Side-chain changes in a nanobody against a carrier domain-containing protein

The target is a carrier domain-containing protein, or possibly one domain of it: MRDRIKDIVFQALKELNAELEINIFDELSENTAIYENLESINLLDLIVEIEDLLQKEFGKYIQIADENSMNVEQTIFKTIASTIDGILEKVS

The starting binder is a nanobody, numbered sequentially along its chain: QVQLVESGGGLVQVGGSLRLSCVVSGSVTSLPYVGWYRQAPGKRREMVADIRHSGKLNYAGSVKGRFTISRDNAKKTSYLQMNNVKPEDTGVYYCRLLTFGNYWGQGTQVTVSS

Predicted structure:
Amino acid sequence: MRDRIKDIVFQALKELNAELEINIFDELSENTAIYENLESINLLDLIVEIEDLLQKEFGKYIQIADENSMNVEQTIFKTIASTIDGILEKVS
Amino acid sequence: QVQLVESGGGLVQVGGSLRLSCVVSGSVTSLPYVGWYRQAPGKRREMVADIRHSGKLNYAGSVKGRFTISRDNAKKTSYLQMNNVKPEDTGVYYCRLLTFGNYWGQGTQVTVSS
């Protein structure tokens, strides 16, 4: 399960790189920072891309956007690792 | 306060067309993300189409080539043009605004009949 979610998060970040014509996420590890490297509006696009990929993988819509997503202290999107673990909790 | 109101739903024959509207009101200055989702009876909600902040348009494979999403920022309105509708398009259609908050409309029923 965690590996499937990791692949989704990696794919979403690579799609975002291509969409924004940036290279921030060319080299990915679980320690890679997400929140601090993205403008708020681009984080919203990442969140929706992840939700779309989750729907393709699991056959159902799973909302990962919530009231804490844009809160620097509460967001699951601090790093790739925290994002994977936050999503894993929502799909389990 | 942000409110989303869908309209334009109803009964449509197979192969027909229908245009859905979503009017956004309240303290919103722009529509950075707008999406249309649907939920058929006994199924979970699924994405149908959306417009990303980047301007990218995305469609579910089941509606690609038949549905067109658009928006009019001056009117704070999104549209979903549904062409060549099929029985599997039956369901409640919801619009979604994702900004610093996540907002859903109340839904509008679309029923495709033969």

All structures and binding effects described here are computer predictions, not laboratory measurements.

When Thr29Phe + Phe100Glu is applied, contact with the target should strengthen. In the binder's CDR3 loop, Phe100 lies against target Ser40 and Met70, whereas Glu100 keeps only Met70. Position 29, in CDR1, makes no lasting contact with either side chain. Framework Arg44 no longer sits near the like charge of target Lys60, but the contacts do not clearly explain the gain. This variant becomes the baseline.

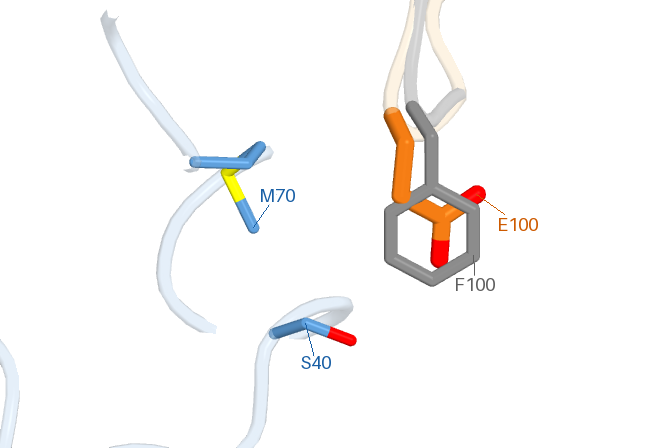
Phe100Glu beside target Ser40 and Met70, with the old side chain gray, the new one orange and target residues blue. Here and below, any dashes link polar atoms that lie close in one sampled model; the discussion ignores those that don't recur across predictions.

For Tyr33Ile + Leu98Met, predicted binding goes up sharply. In CDR1, Tyr33 rests on target Val48, while Ile33 settles on Leu44 and Asp45. In CDR3, Met98 keeps the leucine's contact with target Leu44 and also reaches Val48. A compact branched residue and a flexible one may together fit this hydrophobic helix face more closely. Framework Arg45 also gains a backbone hydrogen bond to target Tyr61. Both changes join the baseline.

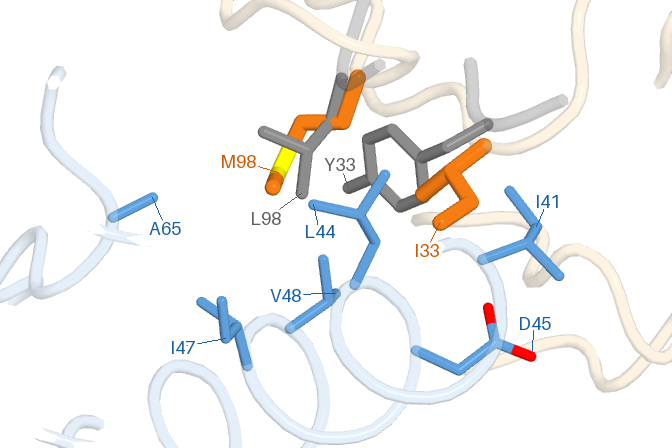
Tyr33Ile and Leu98Met with target Leu44, Asp45 and Val48.

With Asp50Met + Arg96Ser, the binder is predicted to grip the target less well. Met50, in CDR2, removes a negative charge near target Asp52 and touches Val48, which looks favorable. In CDR3, however, Arg96 forms a salt bridge with target Glu51 and a hydrogen bond to Tyr61, and serine does neither. Binder Arg45 and Trp104 also lose their hold on Tyr61. These losses probably outweigh any benefit, and the baseline stands.

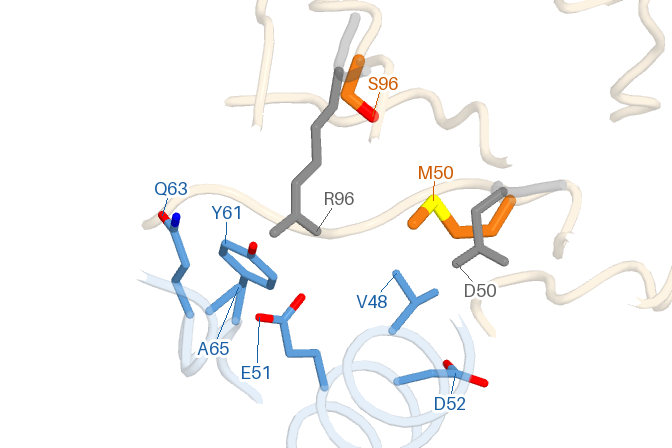
Asp50Met and Arg96Ser with target Val48, Glu51, Asp52 and Tyr61.

When Ile33Met + Arg52Tyr + Arg96Ile is applied, binding should weaken greatly. No reliable pose emerges, so only the old contacts offer clues. Besides altering the packing at position 33, the variant removes Arg96 and CDR2's Arg52, which pairs with target Glu49 and Asp52. Neutral side chains cannot replace such salt bridges. The changes are dropped.

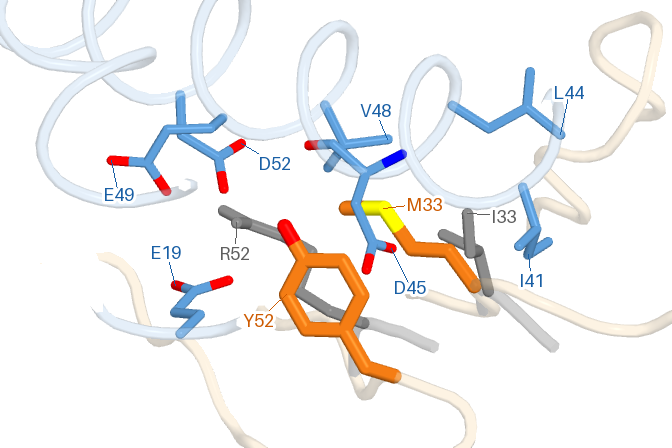
Arg52Tyr and Ile33Met, laid onto the baseline pose, near target Leu44, Asp45, Glu49 and Asp52.

For Asp50His + Asn58His, predicted binding goes down. His50 replaces a likely repulsion with a hydrogen bond to target Asp52 and lies against Val48, while CDR2 position 58 remains marginal. Elsewhere, backbone hydrogen bonds from binder Arg45 to target Tyr61 and from binder Ser54 to target Asp45 disappear. A local improvement may thus come with a poorer overall fit, and the baseline is retained.

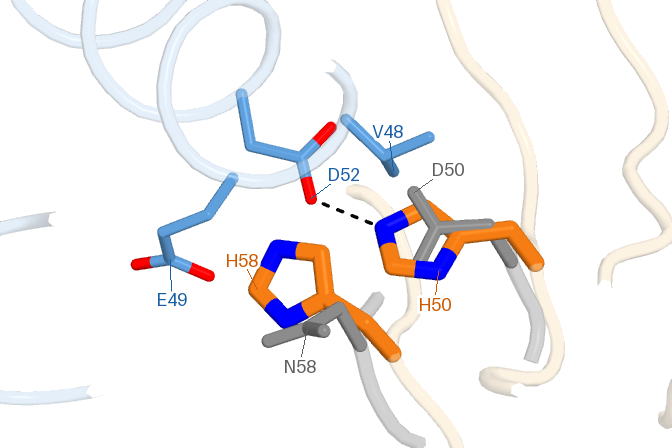
Asp50His and Asn58His with target Val48, Glu49 and Asp52.

With Asn58Glu + Arg96Asn + Thr99Arg, the binder is expected to hold far less well, and its placement is uncertain. Arg96's link to target Glu51 is removed, Glu58 brings negative charge toward target Glu49 and Asp52, and a long arginine replaces a CDR3 threonine that only grazes target Leu44. Any of these could contribute, and none is kept.

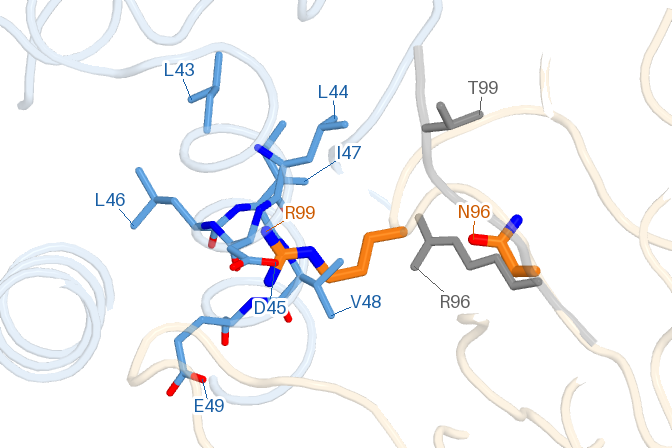
Thr99Arg and Arg96Asn, laid onto the baseline pose, near target Leu44, Ile47 and Val48.

When Arg52Asn + Arg96Thr is applied, binding should fall steeply, again without a credible pose. Both replacements can form hydrogen bonds, but they are short and uncharged. Polarity alone seems a poor substitute for arginines that reach target Glu49, Glu51 and Asp52. The baseline stays.

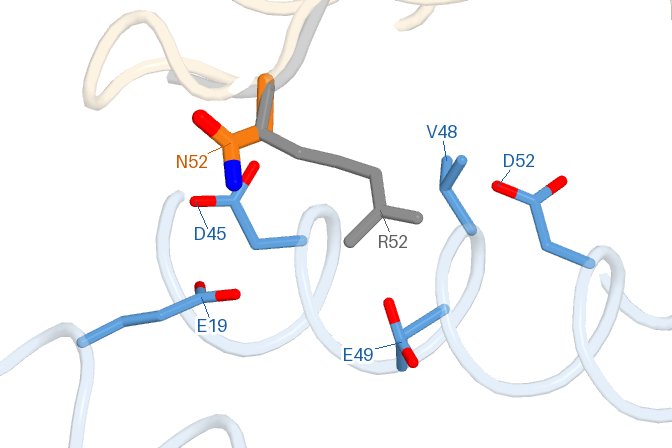
Arg52Asn, laid onto the baseline pose, near target Val48, Glu49 and Asp52.

For Pro32Arg + Arg52Phe + Thr99Lys, predicted binding drops sharply, and no dependable complex forms. The binder loses Arg52's salt bridges and the CDR1 proline that rests on target Ile41. Its new positive charges fall at sites facing hydrophobic Ile41 and Leu44, suggesting that the location of charge matters even on an acidic target. The variant is set aside.

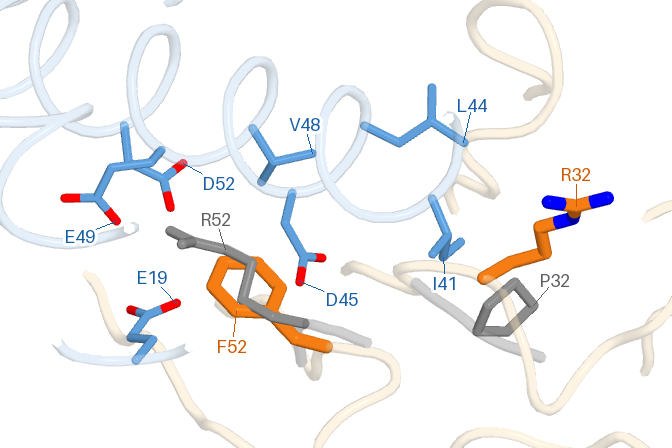
Pro32Arg and Arg52Phe, laid onto the baseline pose, near target Ile41, Glu49 and Asp52.

With Arg96Gln + Asn102Ile, the modelled grip is much poorer. Gln96 merely brushes target Tyr61 and makes no bridge to Glu51. In CDR3, Ile102 gains packing against target Ala65 and Asp66, where asparagine only skims Gln63. That new contact apparently cannot repay the loss of the arginine, so the baseline is unchanged.

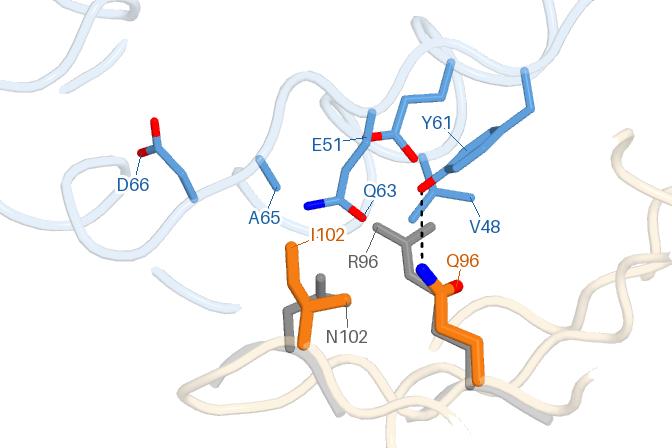
Arg96Gln and Asn102Ile with target Glu51, Tyr61, Ala65 and Asp66.

When Lys56Gly + Asn58Thr + Arg96Gly is applied, contact should weaken greatly, with no trustworthy pose to inspect. In the baseline, CDR2's Lys56 forms salt bridges with target Glu15, Glu19 and Glu49. Glycine erases these and Arg96's interactions, and may loosen the backbone too. Position 58 has little contact to lose. None of the changes is retained.

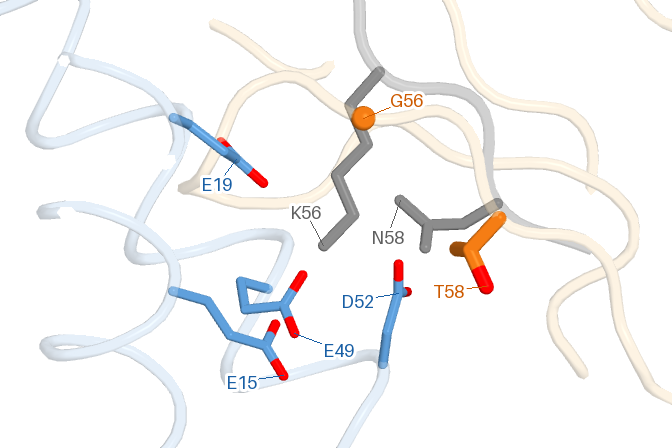
Lys56Gly and Asn58Thr, laid onto the baseline pose, near target Glu15, Glu19, Glu49 and Asp52.

For Asp50His + Ser54Lys + Thr99Ala, predicted binding goes up. His50 again hydrogen bonds to target Asp52 and lies against Val48. In CDR2, Lys54 trades serine's hydrogen bond to target Asp45 for packing on Leu20, while Ala99 only grazes Ile41 and Leu44. Binder Arg52 switches a salt bridge from target Asp52 to Glu19, and Ile33 gains target Ile41. Since His50 also appears in a weaker variant, the gain belongs to this combination, which becomes the baseline.

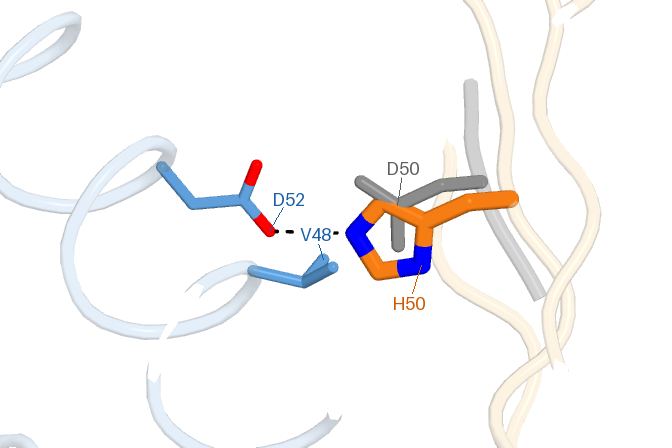
Asp50His with target Val48 and Asp52.

With Pro32Leu + Leu57Ile, the binder is predicted to hold less well. Leu32 touches target Leu44 in place of Ile41, and neighboring Ile33 slips off target Ile41 and Asp45 while gaining Val48. Position 57, in CDR2, stays clear of the target. The rigid proline may help position CDR1, and the baseline keeps both original residues.

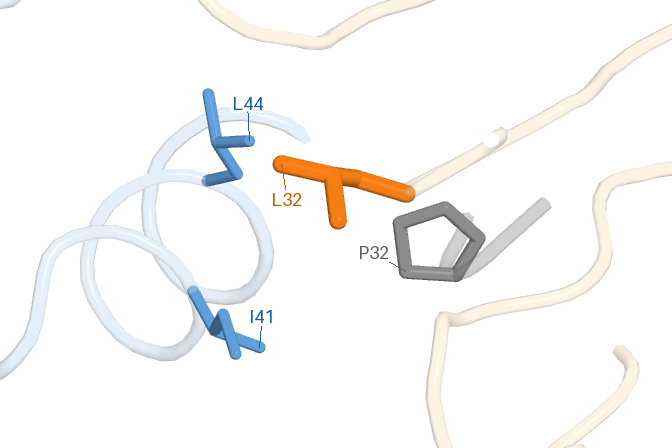
Pro32Leu with target Ile41 and Leu44.

When His50Tyr + Ala99Lys is applied, binding should weaken. Tyr50 preserves the histidine's contacts and adds a hydrogen bond to target Glu49, while Lys99 hardly reaches target Leu44. Binder Arg52, however, loses packing against target Glu19 and Glu49. The larger ring may disturb that arginine, though the lysine could also be responsible. Neither change is adopted.

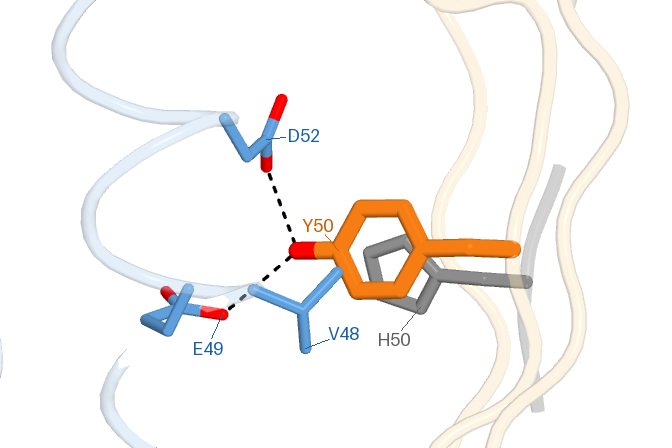
His50Tyr with target Val48, Glu49 and Asp52.

For Arg52Phe + Asn102Asp, predicted binding goes down. Phe52 still covers target Asp45, Val48 and Glu49 but cannot form the arginine's salt bridges to Glu19 and Glu49. Asp102 exchanges packing on target Ala65 for a hydrogen bond to Gln63, which binder Trp104 loses. Retained packing and new salt bridges from binder Lys56 may limit the damage, but the baseline stands.

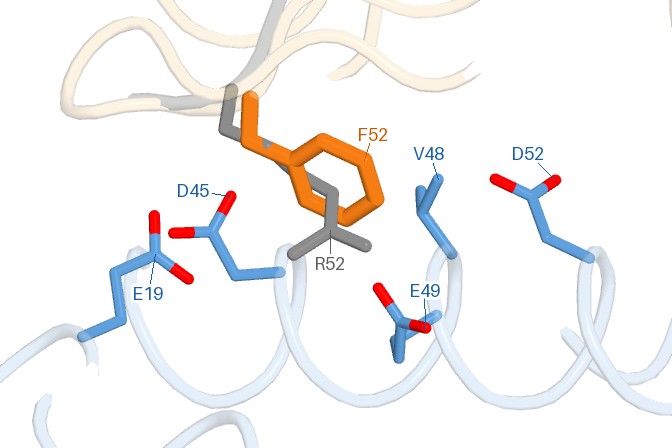
Arg52Phe with target Glu19, Asp45, Val48 and Glu49.

With Ile33Ser + Arg96Leu, the expected grip is far weaker. Small, polar Ser33 gives up isoleucine's contacts with target Ile41, Leu44 and Asp45, and Leu96 engages neither Glu51 nor Tyr61. Binder His50 also loses target Asp52. Hydrophobic and electrostatic anchoring appear to suffer together, and the variant is discarded.

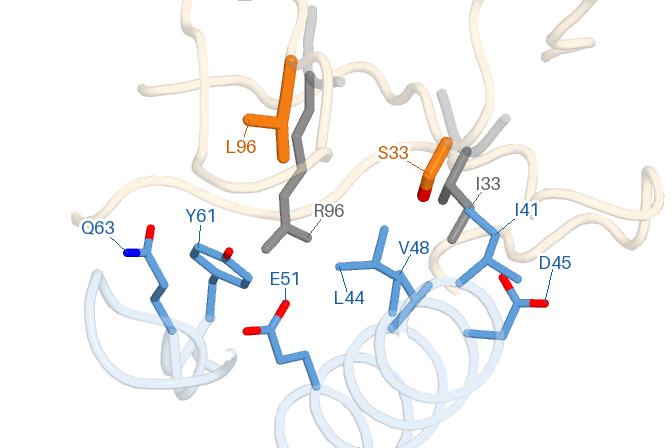
Ile33Ser and Arg96Leu with target Ile41, Leu44, Asp45, Glu51 and Tyr61.

When Arg52Pro + Ala99Val + Glu100Trp is applied, binding should weaken considerably. Pro52 scarcely touches target Asp45, leaving both the arginine's packing and its salt bridges unreplaced, which plausibly explains much of the drop. Despite their added bulk, Val99 and Trp100 only skim the target, around Ile41, Leu44 and Met70. The baseline is kept.

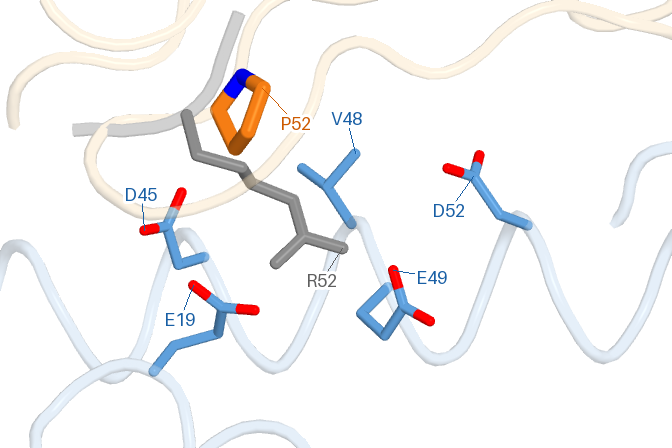
Arg52Pro with target Glu19, Asp45, Val48 and Glu49.

For Arg96Phe + Ala99Phe, predicted binding falls sharply, and the binder finds no convincing pose. An aromatic ring at 96 cannot pair with the charge of target Glu51, and another at 99 may crowd the edge of the interface near Ile41 and Leu44. Neither is carried forward.

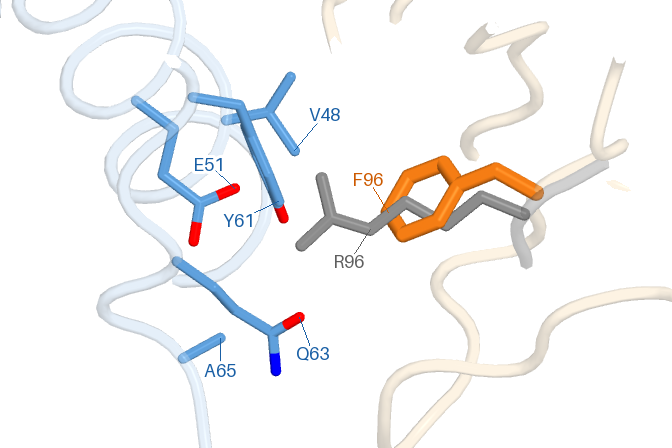
Arg96Phe, laid out with target Glu51, Tyr61 and Gln63.

The best design carries Thr29Phe + Tyr33Ile + Asp50His + Ser54Lys + Leu98Met + Thr99Ala + Phe100Glu. It has a confidently modelled interface and is predicted to bind far better than the start.

Its sequence is: QVQLVESGGGLVQVGGSLRLSCVVSGSVFSLPIVGWYRQAPGKRREMVAHIRHKGKLNYAGSVKGRFTISRDNAKKTSYLQMNNVKPEDTGVYYCRLMAEGNYWGQGTQVTVSS

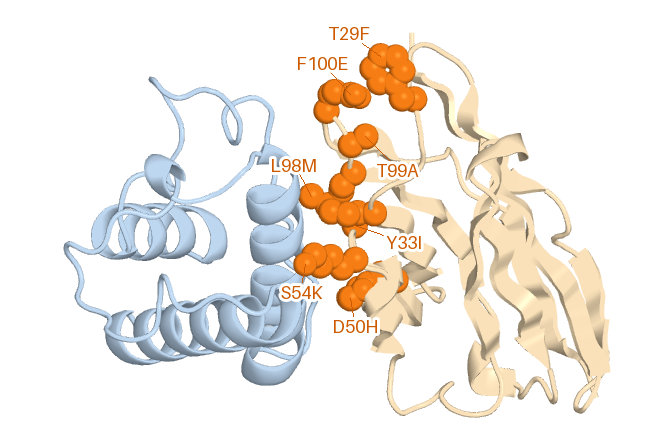
The final complex, with the target pale blue, the binder pale orange and changed side chains as orange spheres.

The predictions favor a binder that covers the target's hydrophobic Ile41, Leu44, Ile47 and Val48 with closely fitting nonpolar residues, here Pro32, Ile33 and Met98. Around that patch they favor long, positive side chains: Arg96 for target Glu51 and Tyr61, and Arg52 for target Glu19 and Glu49. Every variant replacing either arginine fares worse, although none changes one in isolation. In the best combination, binder His50 offers target Asp52 a hydrogen bond in place of a like charge, and Lys54 and Lys56 lie against target Leu20 and Glu19. Framework Tyr37, Arg45 and Trp104 hold target Tyr61.

The predictions argue against neutral replacements for the arginines, a small polar residue at 33, and bulk or charge at 99. They also caution against accepting a new local contact when established ones are lost around it.